Side-chain substitutions in a minibinder for an archaeal L-aspartate dehydrogenase

Target, L-aspartate dehydrogenase: MSKTGGRYTVDASYRSIGVAIIGCGAIGSYVAKALDSSLLDGLKLKILYDKDIEKARKLVDSLKHKPKIALDISEILEGDVELVVEAASQEAVREYGLPIIEAGKNLMIMSVGALADLELYERLREAASRRKVEVLIPSGAIAGLDAVKAAGISGISSVTLTSRKPPRVFIDNPYVKSKGLNLTDLEEPLVLYEGPAVEACKLFPSSINVAATLSLASIGPEKVKVKIIADPRISGNVHEVVVEGEFGRLCCVTENKPTPENPKTSFLASLSALATLKKIAENVHIGT

Starting binder, 63 residues: DLEEVFDRNGHSELYREVIRLIRELAKGDPSTETWKELRKLYDQLSREEKRAVRKEGDELRAQ

A model of the two together, with the target as the first chain:
């Protein structure tokens, strides 16, 4: 990738792009294994980091091409890598996000919920512009962001995210408990929350990434409306995005299955990370 | 060469212990406990010491 002009261009005949991964959990492992295969030509996994060394060691043991396990983040900041994939936690984004950008590295963020803090987001955006690097936020488990970006040029009047998940996801949620809501043996869908995304991100960690992603792509977390539903009739997560504006109206629904090897992560979220990486290596870009 | 300058000016006792652990890891399949000890001590090093340790680790992996 070239830093010139705020864009990157990959020429596989000249060099490969070095990748570091922060976080060796479900998404990080899926990305690492894809990089270790021929799926992502032009990208090479060079460094892994996880605060839990056992996760990093286990992942490396499963790879054909063994990356270095970093002792701390400084090995990534000063390492021979151009792109850092964050697949760890919101705290990792808060702690490492700005240092990575200031080190002149491109950054892909999976724990987007940290960026519901707009001061942090603005600091990252300013630093990325100044350092001429890219911050990549994959679509995750929702669709329609291309249309959302286009609609934003003329004006968006409303954005609503409806997030449906099985009731078991919410049983230990402090907000749900404080409301006295009974999710045991629930037979019909129950609305747990309806209000601004900024509050939804605080109250519902299980939906924070999709809410934050949509908010950042559109009208911000104070104006995006979020509805959280415990739905006993579904086995996977369902997200609906509705956008209205001068362009008209958009409605997109994703019905998600878990990642085949990592049941804690929606498959579309893992795939969107890979699609974002593939886009780096491609010269023809279809879609906004 | 940063490594040479550091040796001439002396190494902290902490740095020498980290280097010993890095060299021990290079000889075999490291345990989780060895990795945890290495990280604990490494975190206490100066920036220059950390850079020297990374260089030593990289050289050992290339062998």
């Amino acid at each position: 990738m070239s830093k010139t002009g705020g864009r990157y261009t990959v020429d596989a005949s000249y060099r490969s792009i070095g990748v570091a991964i922060i976080g060796c959990g479900a998404i990080g492992s899926y990305v690492a294994k894809a990089l270790d295969s021929s799926l992502l030509d032009g990208l090479k996994l060079k460094i892994l980091y996880d605060k839990d060394i056992e996760k990093a060691r286990k992942l490396v043991d499963s790879l054909k091409h063994k990356p270095k396990i970093a002792l701390d983040i400084s090995e990534i900041l000063e390492g021979d890598v151009e792109l850092v994939v964050e697949a760890a936690s919101q705290e990792a984004v808060r702690e490492y996000g700005l240092p990575i950008i200031e080190a002149g590295k491109n950054l892909m963020i999976m724990s987007v919920g940290a960026l519901a803090d707009l001061e942090l987001y603005e600091r990252l955006r300013e630093a990325a512009s100044r350092r001429k690097v890219e911050v990549l936020i994959p679509s995750g488990a929702i669709a329609g962001l291309d249309a959302v970006k286009a609609a934003g040029i003329s004006g968006i009047s409303s954005v609503t995210l409806t997030s449906r998940k099985p009731p078991r996801v919410f049983i230990d949620n402090p907000y749900v408990k404080s409301k006295g809501l009974n999710l045991t043996d629930l037979e019909e869908p129950l609305v747990l929350y309806e209000g601004p995304a900024v509050e939804a991100c605080k109250l519902f960690p299980s939906s924070i990434n999709v809410a934050a992603t949509l908010s950042l792509a559109s009208i911000g977390p104070e104006k995006v409306k979020v509805k959280i539903i415990a739905d006993p009739r579904i086995s996977g997560n369902v997200h609906e995005v509705v956008v209205e504006g001068e362009f008209g109206r958009l409605c997109c629904v994703t019905e998600n299955k878990p990642t085949p090897e990592n049941p804690k992560t929606s498959f579309l979220a893992s795939l969107s990370a890979l699609a974002t990486l593939k886009k780096i290596a491609e010269n023809v870009h279809i879609g906004t | 060469d940063l490594e040479e300058v550091f040796d001439r000016n002396g190494h902290s006792e902490l740095y020498r212990e980290v280097i010993r652990l890095i060299r021990e890891l290079a000889k075999g399949d490291p345990s989780t406990e060895t990795w945890k000890e290495l990280r604990k001590l490494y975190d206490q090093l100066s920036r220059e010491e950390k850079r020297a340790v990374r260089k030593e680790g990289d050289e050992l992996r290339a062998q």

The target site comprises a helix bearing I53, E54 and R57, loops bearing D50, K51 and K68 through D72, and an acidic helix bearing S74, E75 and E78. The binder engages it mainly through helices 3 and 4. All structures and changes in binding are computed, not measured. Each design is built on and compared with the best so far, the incumbent, and substitutions always refer to the binder.

(1) T32L replaces a helix 3 threonine hydrogen-bonded to target E54 and R57, and R51I a helix 4 arginine that grazes target E78. Carrying both, the modelled complex appears more stable than the starting one, and this design becomes the incumbent. L32 rests against E54 and R57, I51 remains marginal, and binder R47 gains a salt bridge to E78. Leucine may suit the aliphatic stems of its two charged neighbours, although neither substitution is isolated.

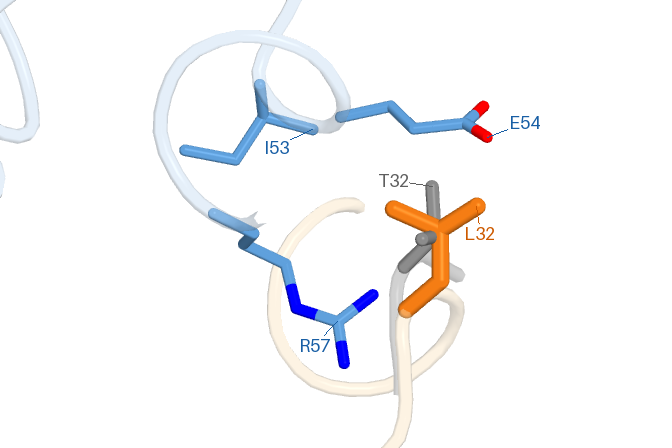
T32L beside target I53, E54 and R57, with the old side chain gray, the new one orange and target residues blue. Only one of the repeated predictions is pictured each time, with dashes for its possible hydrogen bonds; the description keeps to bonds found in a majority of the models.

(2) W35L and R39W alter helix 3, where W35 lies against target I53, R57, I69 and L71, and R39 touches I53 and hydrogen-bonds to the target backbone at D50, K51, A70 and L71. Under this variant, interaction is predicted to be strongly disfavoured. No reliable pose emerges. Leucine probably covers less of the hydrophobic patch, and tryptophan cannot reproduce arginine's fan of hydrogen bonds.

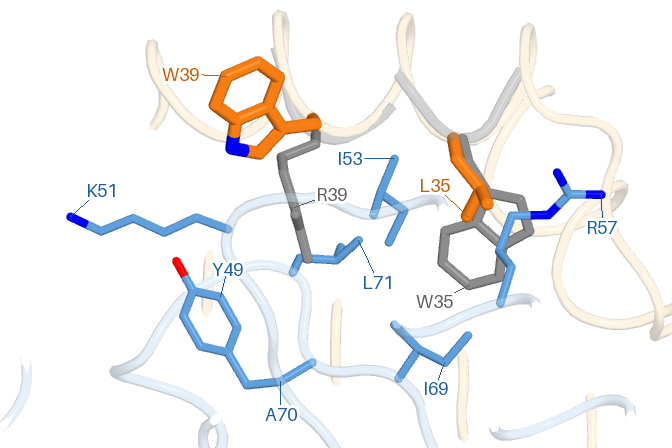
W35L and R39W laid onto the incumbent's pose, near target I53, R57, I69 and L71.

(3) L38I changes a contact with target L71, while R54H replaces a helix 4 arginine that hydrogen-bonds to target S74, touches E75 and pairs with E78. Predicted affinity stands below that of the incumbent. The binder's placement is uncertain, but branching near the backbone at 38 or a rigid ring at 54 could fit poorly.

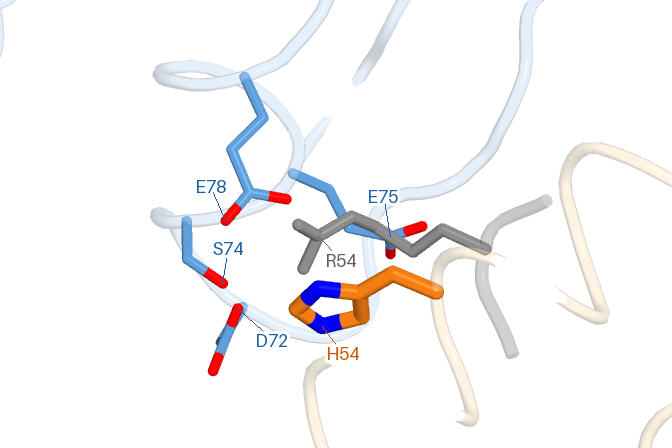
R54H with target D72, S74, E75 and E78.

(4) Y42F removes the hydroxyl from a helix 3 ring lying against target L71 and D72, and K50S removes a helix 4 lysine salt-bridged to D72. Set against the incumbent, the variant is predicted to bind much more weakly. Its pose is unresolved. Phenylalanine preserves the ring, so the lost charge pair is the more plausible cause.

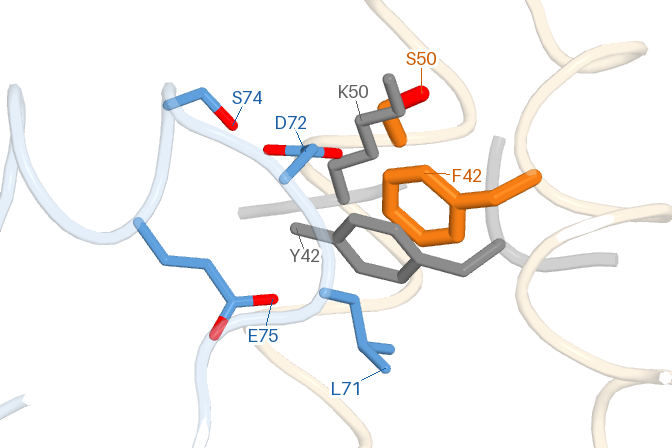
Y42F and K50S near target L71, D72 and E75.

(5) R39N and R47N replace the arginines that bond to the target's loop backbone and to its E78, respectively. Together they are expected to make a far looser binder than the incumbent. The model finds no dependable arrangement. Asparagine is neutral and probably too short to span the backbone sites that R39 reaches.

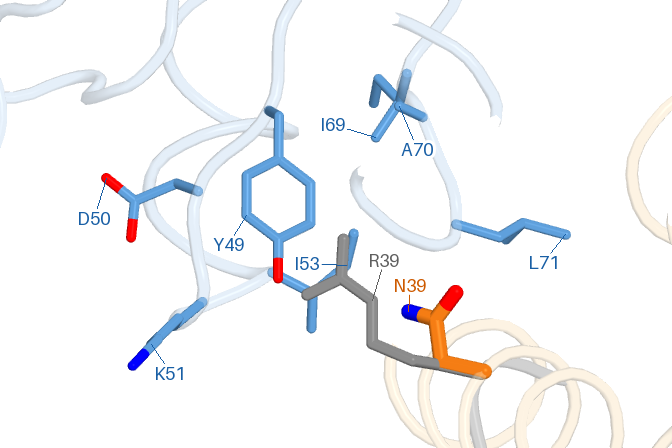
R39N superimposed on the incumbent's pose, with target D50, K51, A70 and L71.

(6) L32D changes the leucine against target E54 and R57, and Y42F again changes the ring against target L71 and D72. With these, the computed complex appears far less stable than the incumbent's. The contacts cannot be trusted, but aspartate offers little nonpolar surface and may be repelled by E54.

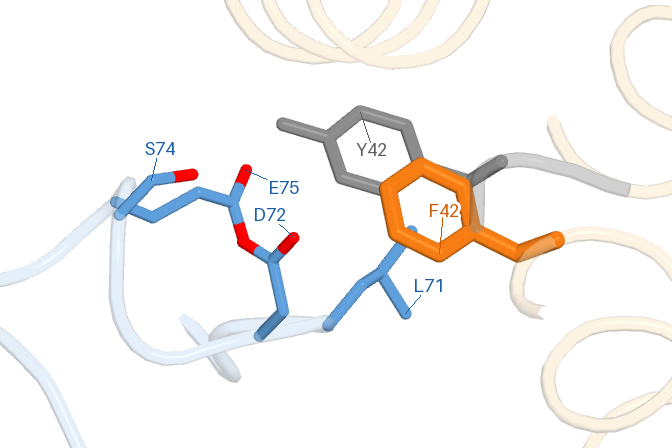
Y42F beside target L71, D72, S74 and E75.

(7) R47H and R61H alter helix 4, where R47 pairs with target E78 and R61 touches the like-charged target K68. Interaction is predicted to be disfavoured. H61 keeps the K68 contact and hydrogen-bonds to the backbone of target K66, while H47 only brushes E78. Binder P30 loses its backbone hydrogen bond to target R57, and binder W35 its contact with target L71. These losses, with that of the salt bridge, seem to outweigh the new bond.

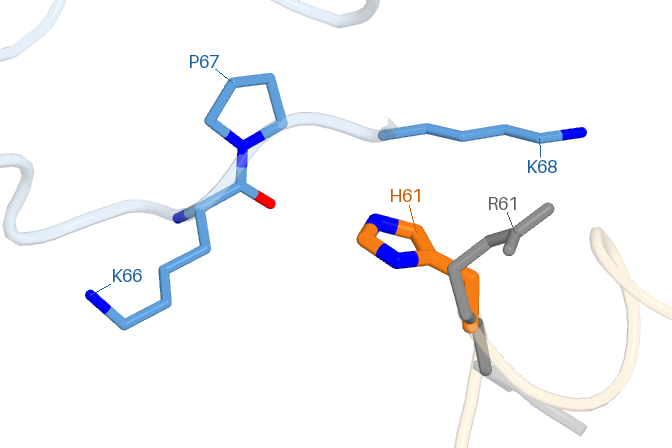
R61H with target K66, P67 and K68.

(8) S31T modifies a loop residue at the fringe of target R57, and D58E lengthens a helix 4 acid salt-bridged to target K68. Computed affinity falls below the incumbent's. No pose is well supported, and the contacts do not explain why such conservative changes should cost anything.

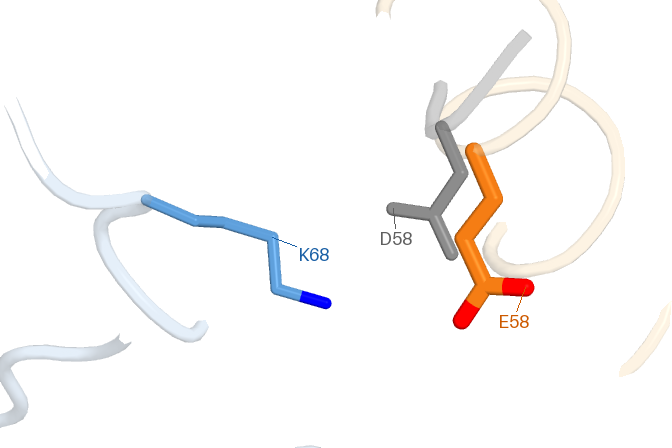
D58E beside target K68.

(9) D43V removes a helix 3 acid close to the like-charged target D72, and R54Y replaces the arginine facing target S74, E75 and E78. Compared with the incumbent, this variant is modelled as binding much more weakly. Its position on the target is doubtful. Any relief of repulsion may be outweighed by a bulky ring at 54 or by valine's low helix propensity.

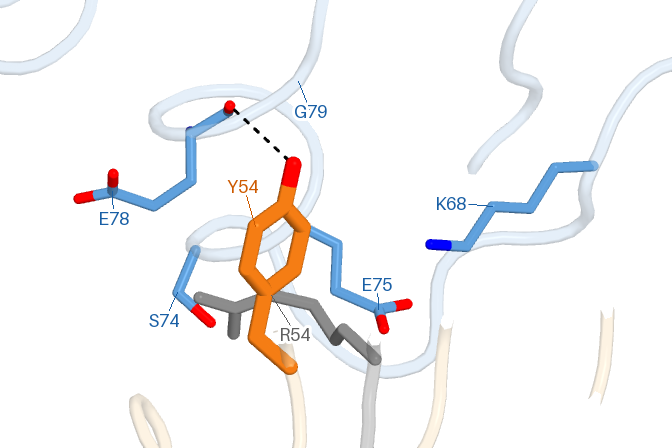
R54Y among target K68, S74, E75 and E78.

(10) L38Q and Y42M change two residues that touch target L71, the second also meeting D72. The pair is predicted to loosen binding greatly. No convincing complex results. A polar amide and a flexible chain probably enclose L71 less well than a leucine and a flat ring.

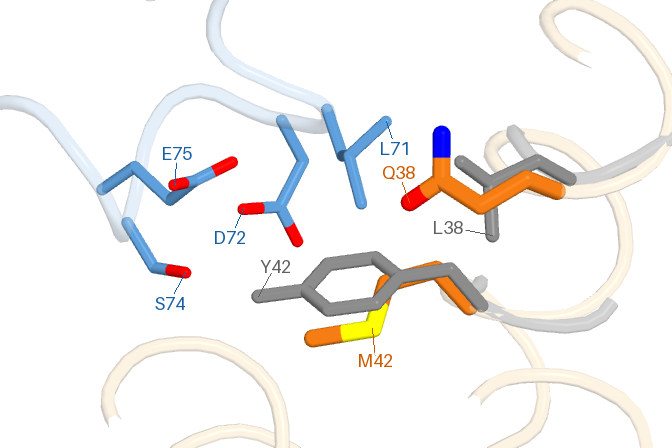
L38Q and Y42M laid onto the incumbent's pose, near target L71 and D72.

(11) R39H replaces the arginine bonded to the target backbone, and Y42K the ring over target L71 and D72. Carrying these, the modelled complex appears far less stable than the incumbent's. The binding mode is undetermined. Histidine lacks arginine's reach, and any attraction of lysine to D72 may not repay the lost ring.

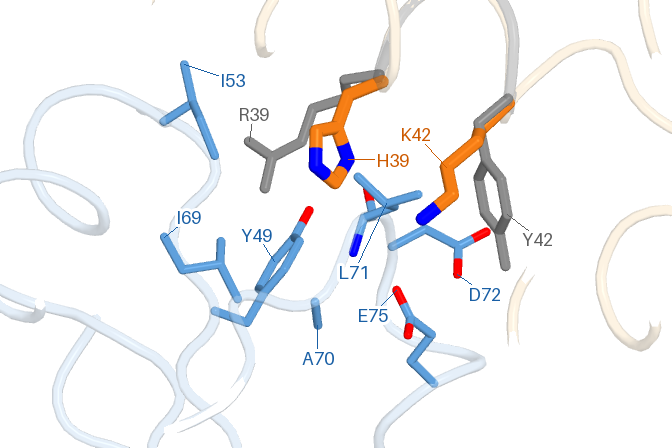
R39H and Y42K overlaid on the incumbent's pose, with target I53, A70, L71 and D72.

(12) I22V trims a helix 2 residue in faint contact with target L71, and Y42D replaces the tyrosine against L71 and D72. Under this variant, interaction is expected to be heavily disfavoured. The pose is again unreliable. Aspartate would uncover L71 and put negative charge near target D72 and E75, though valine could also loosen the binder's core.

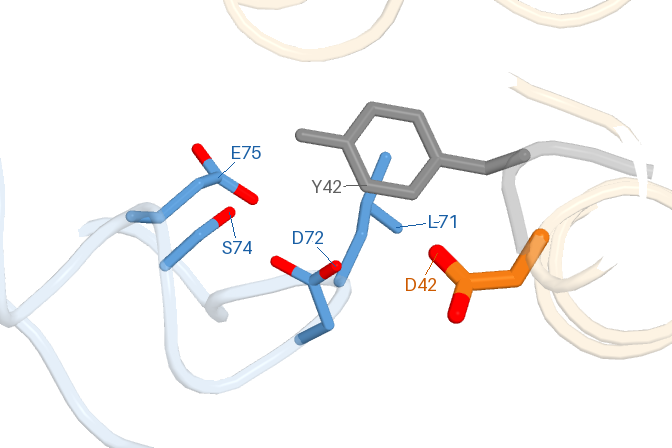
Y42D placed on the incumbent's pose, near target L71, D72 and E75.

(13) I51R restores arginine where isoleucine skims target E78, and R54T shortens the side chain meeting target S74, E75 and E78. Predicted affinity stands far above the incumbent's, and both substitutions are carried forward. R51 lies along E78 and forms a salt bridge with it, while T54 touches and hydrogen-bonds to E75. Binder R39 gains contact with target Y49 and L71, and binder Y42 with target E75. A compact residue at 54 may let the binder seat more closely while R51 takes over the charge pair.

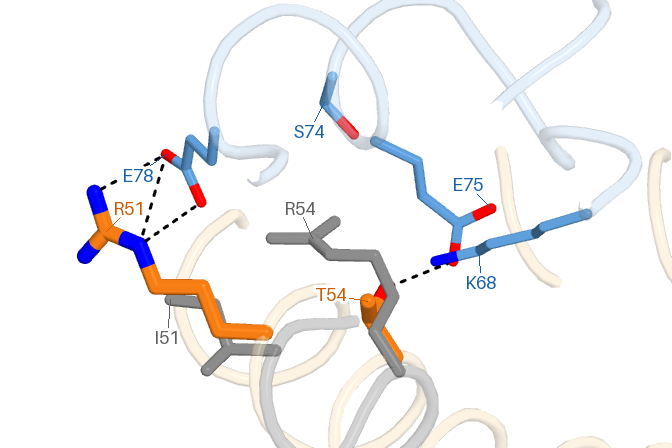
I51R and R54T with target S74, E75 and E78.

(14) K50E reverses the charge paired with target D72, and R51F replaces the arginine paired with target E78. Against the new incumbent, the variant is computed to bind much more weakly. No credible pose is found. Both salt bridges are forfeited, and glutamate is probably repelled by this acidic surface.

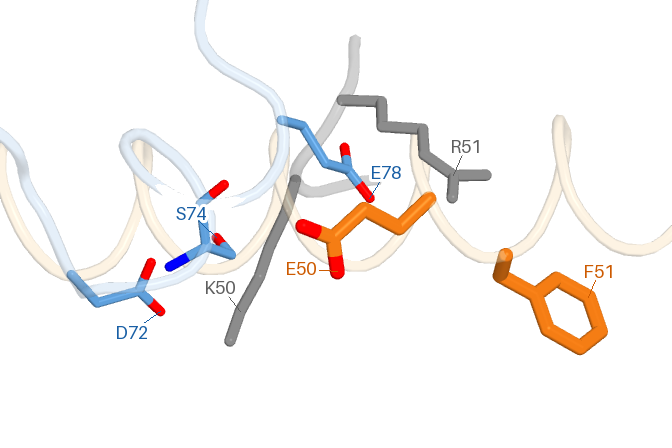
K50E and R51F superimposed on the incumbent's pose, near target D72, S74 and E78.

(15) P30T changes the loop residue whose backbone hydrogen-bonds to target R57, and Y42F the ring now touching target L71, D72 and E75. Together they are predicted to make a tighter binder, and both are kept. T30 and F42 retain their predecessors' contacts, which leaves the gain unexplained. The hydroxyl appears dispensable, suggesting that K50S and L32D drove the losses in designs 4 and 6, although those had a different incumbent.

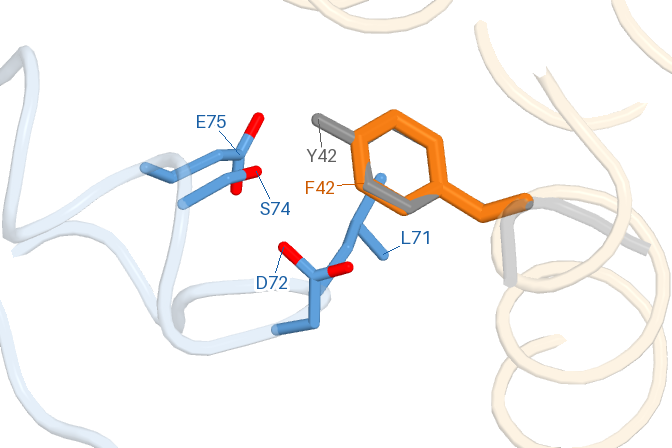
Y42F with target L71, D72, S74 and E75.

Design 15 is the best overall. It differs from the start by P30T, T32L, Y42F and R54T, has a confidently modelled interface, and is predicted to bind far more tightly.

Final binder: DLEEVFDRNGHSELYREVIRLIRELAKGDTSLETWKELRKLFDQLSREEKRAVTKEGDELRAQ

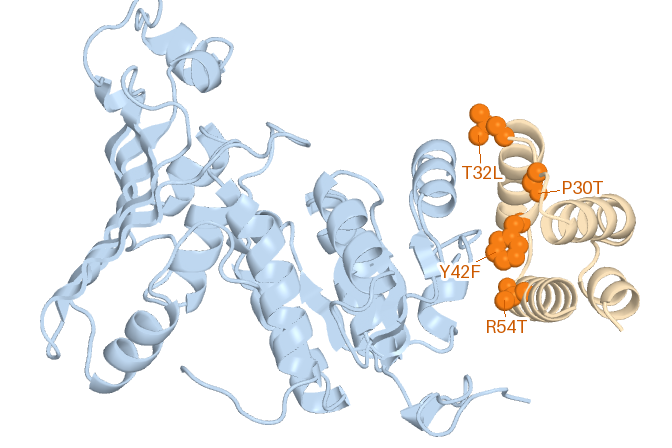
The final complex, with the target pale blue, the binder pale orange and side chains that differ from the start as orange spheres.

Because substitutions come in pairs, preferences at single positions are inferences. The predictions favour a binder that covers the target's hydrophobic patch at I53, I69 and L71 with W35, L38 and an aromatic ring at 42, with leucine at 32 alongside and arginine at 39 to bond to the loop backbone. They favour positive charge at binder 47, 50 and 51 opposite target D72 and E78, a small polar residue at 54 against target E75, and retention of binder D58 opposite target K68. They disfavour acids at binder 32, 42 or 50, rings at 54, non-aromatic residues at 42 and replacement of R39.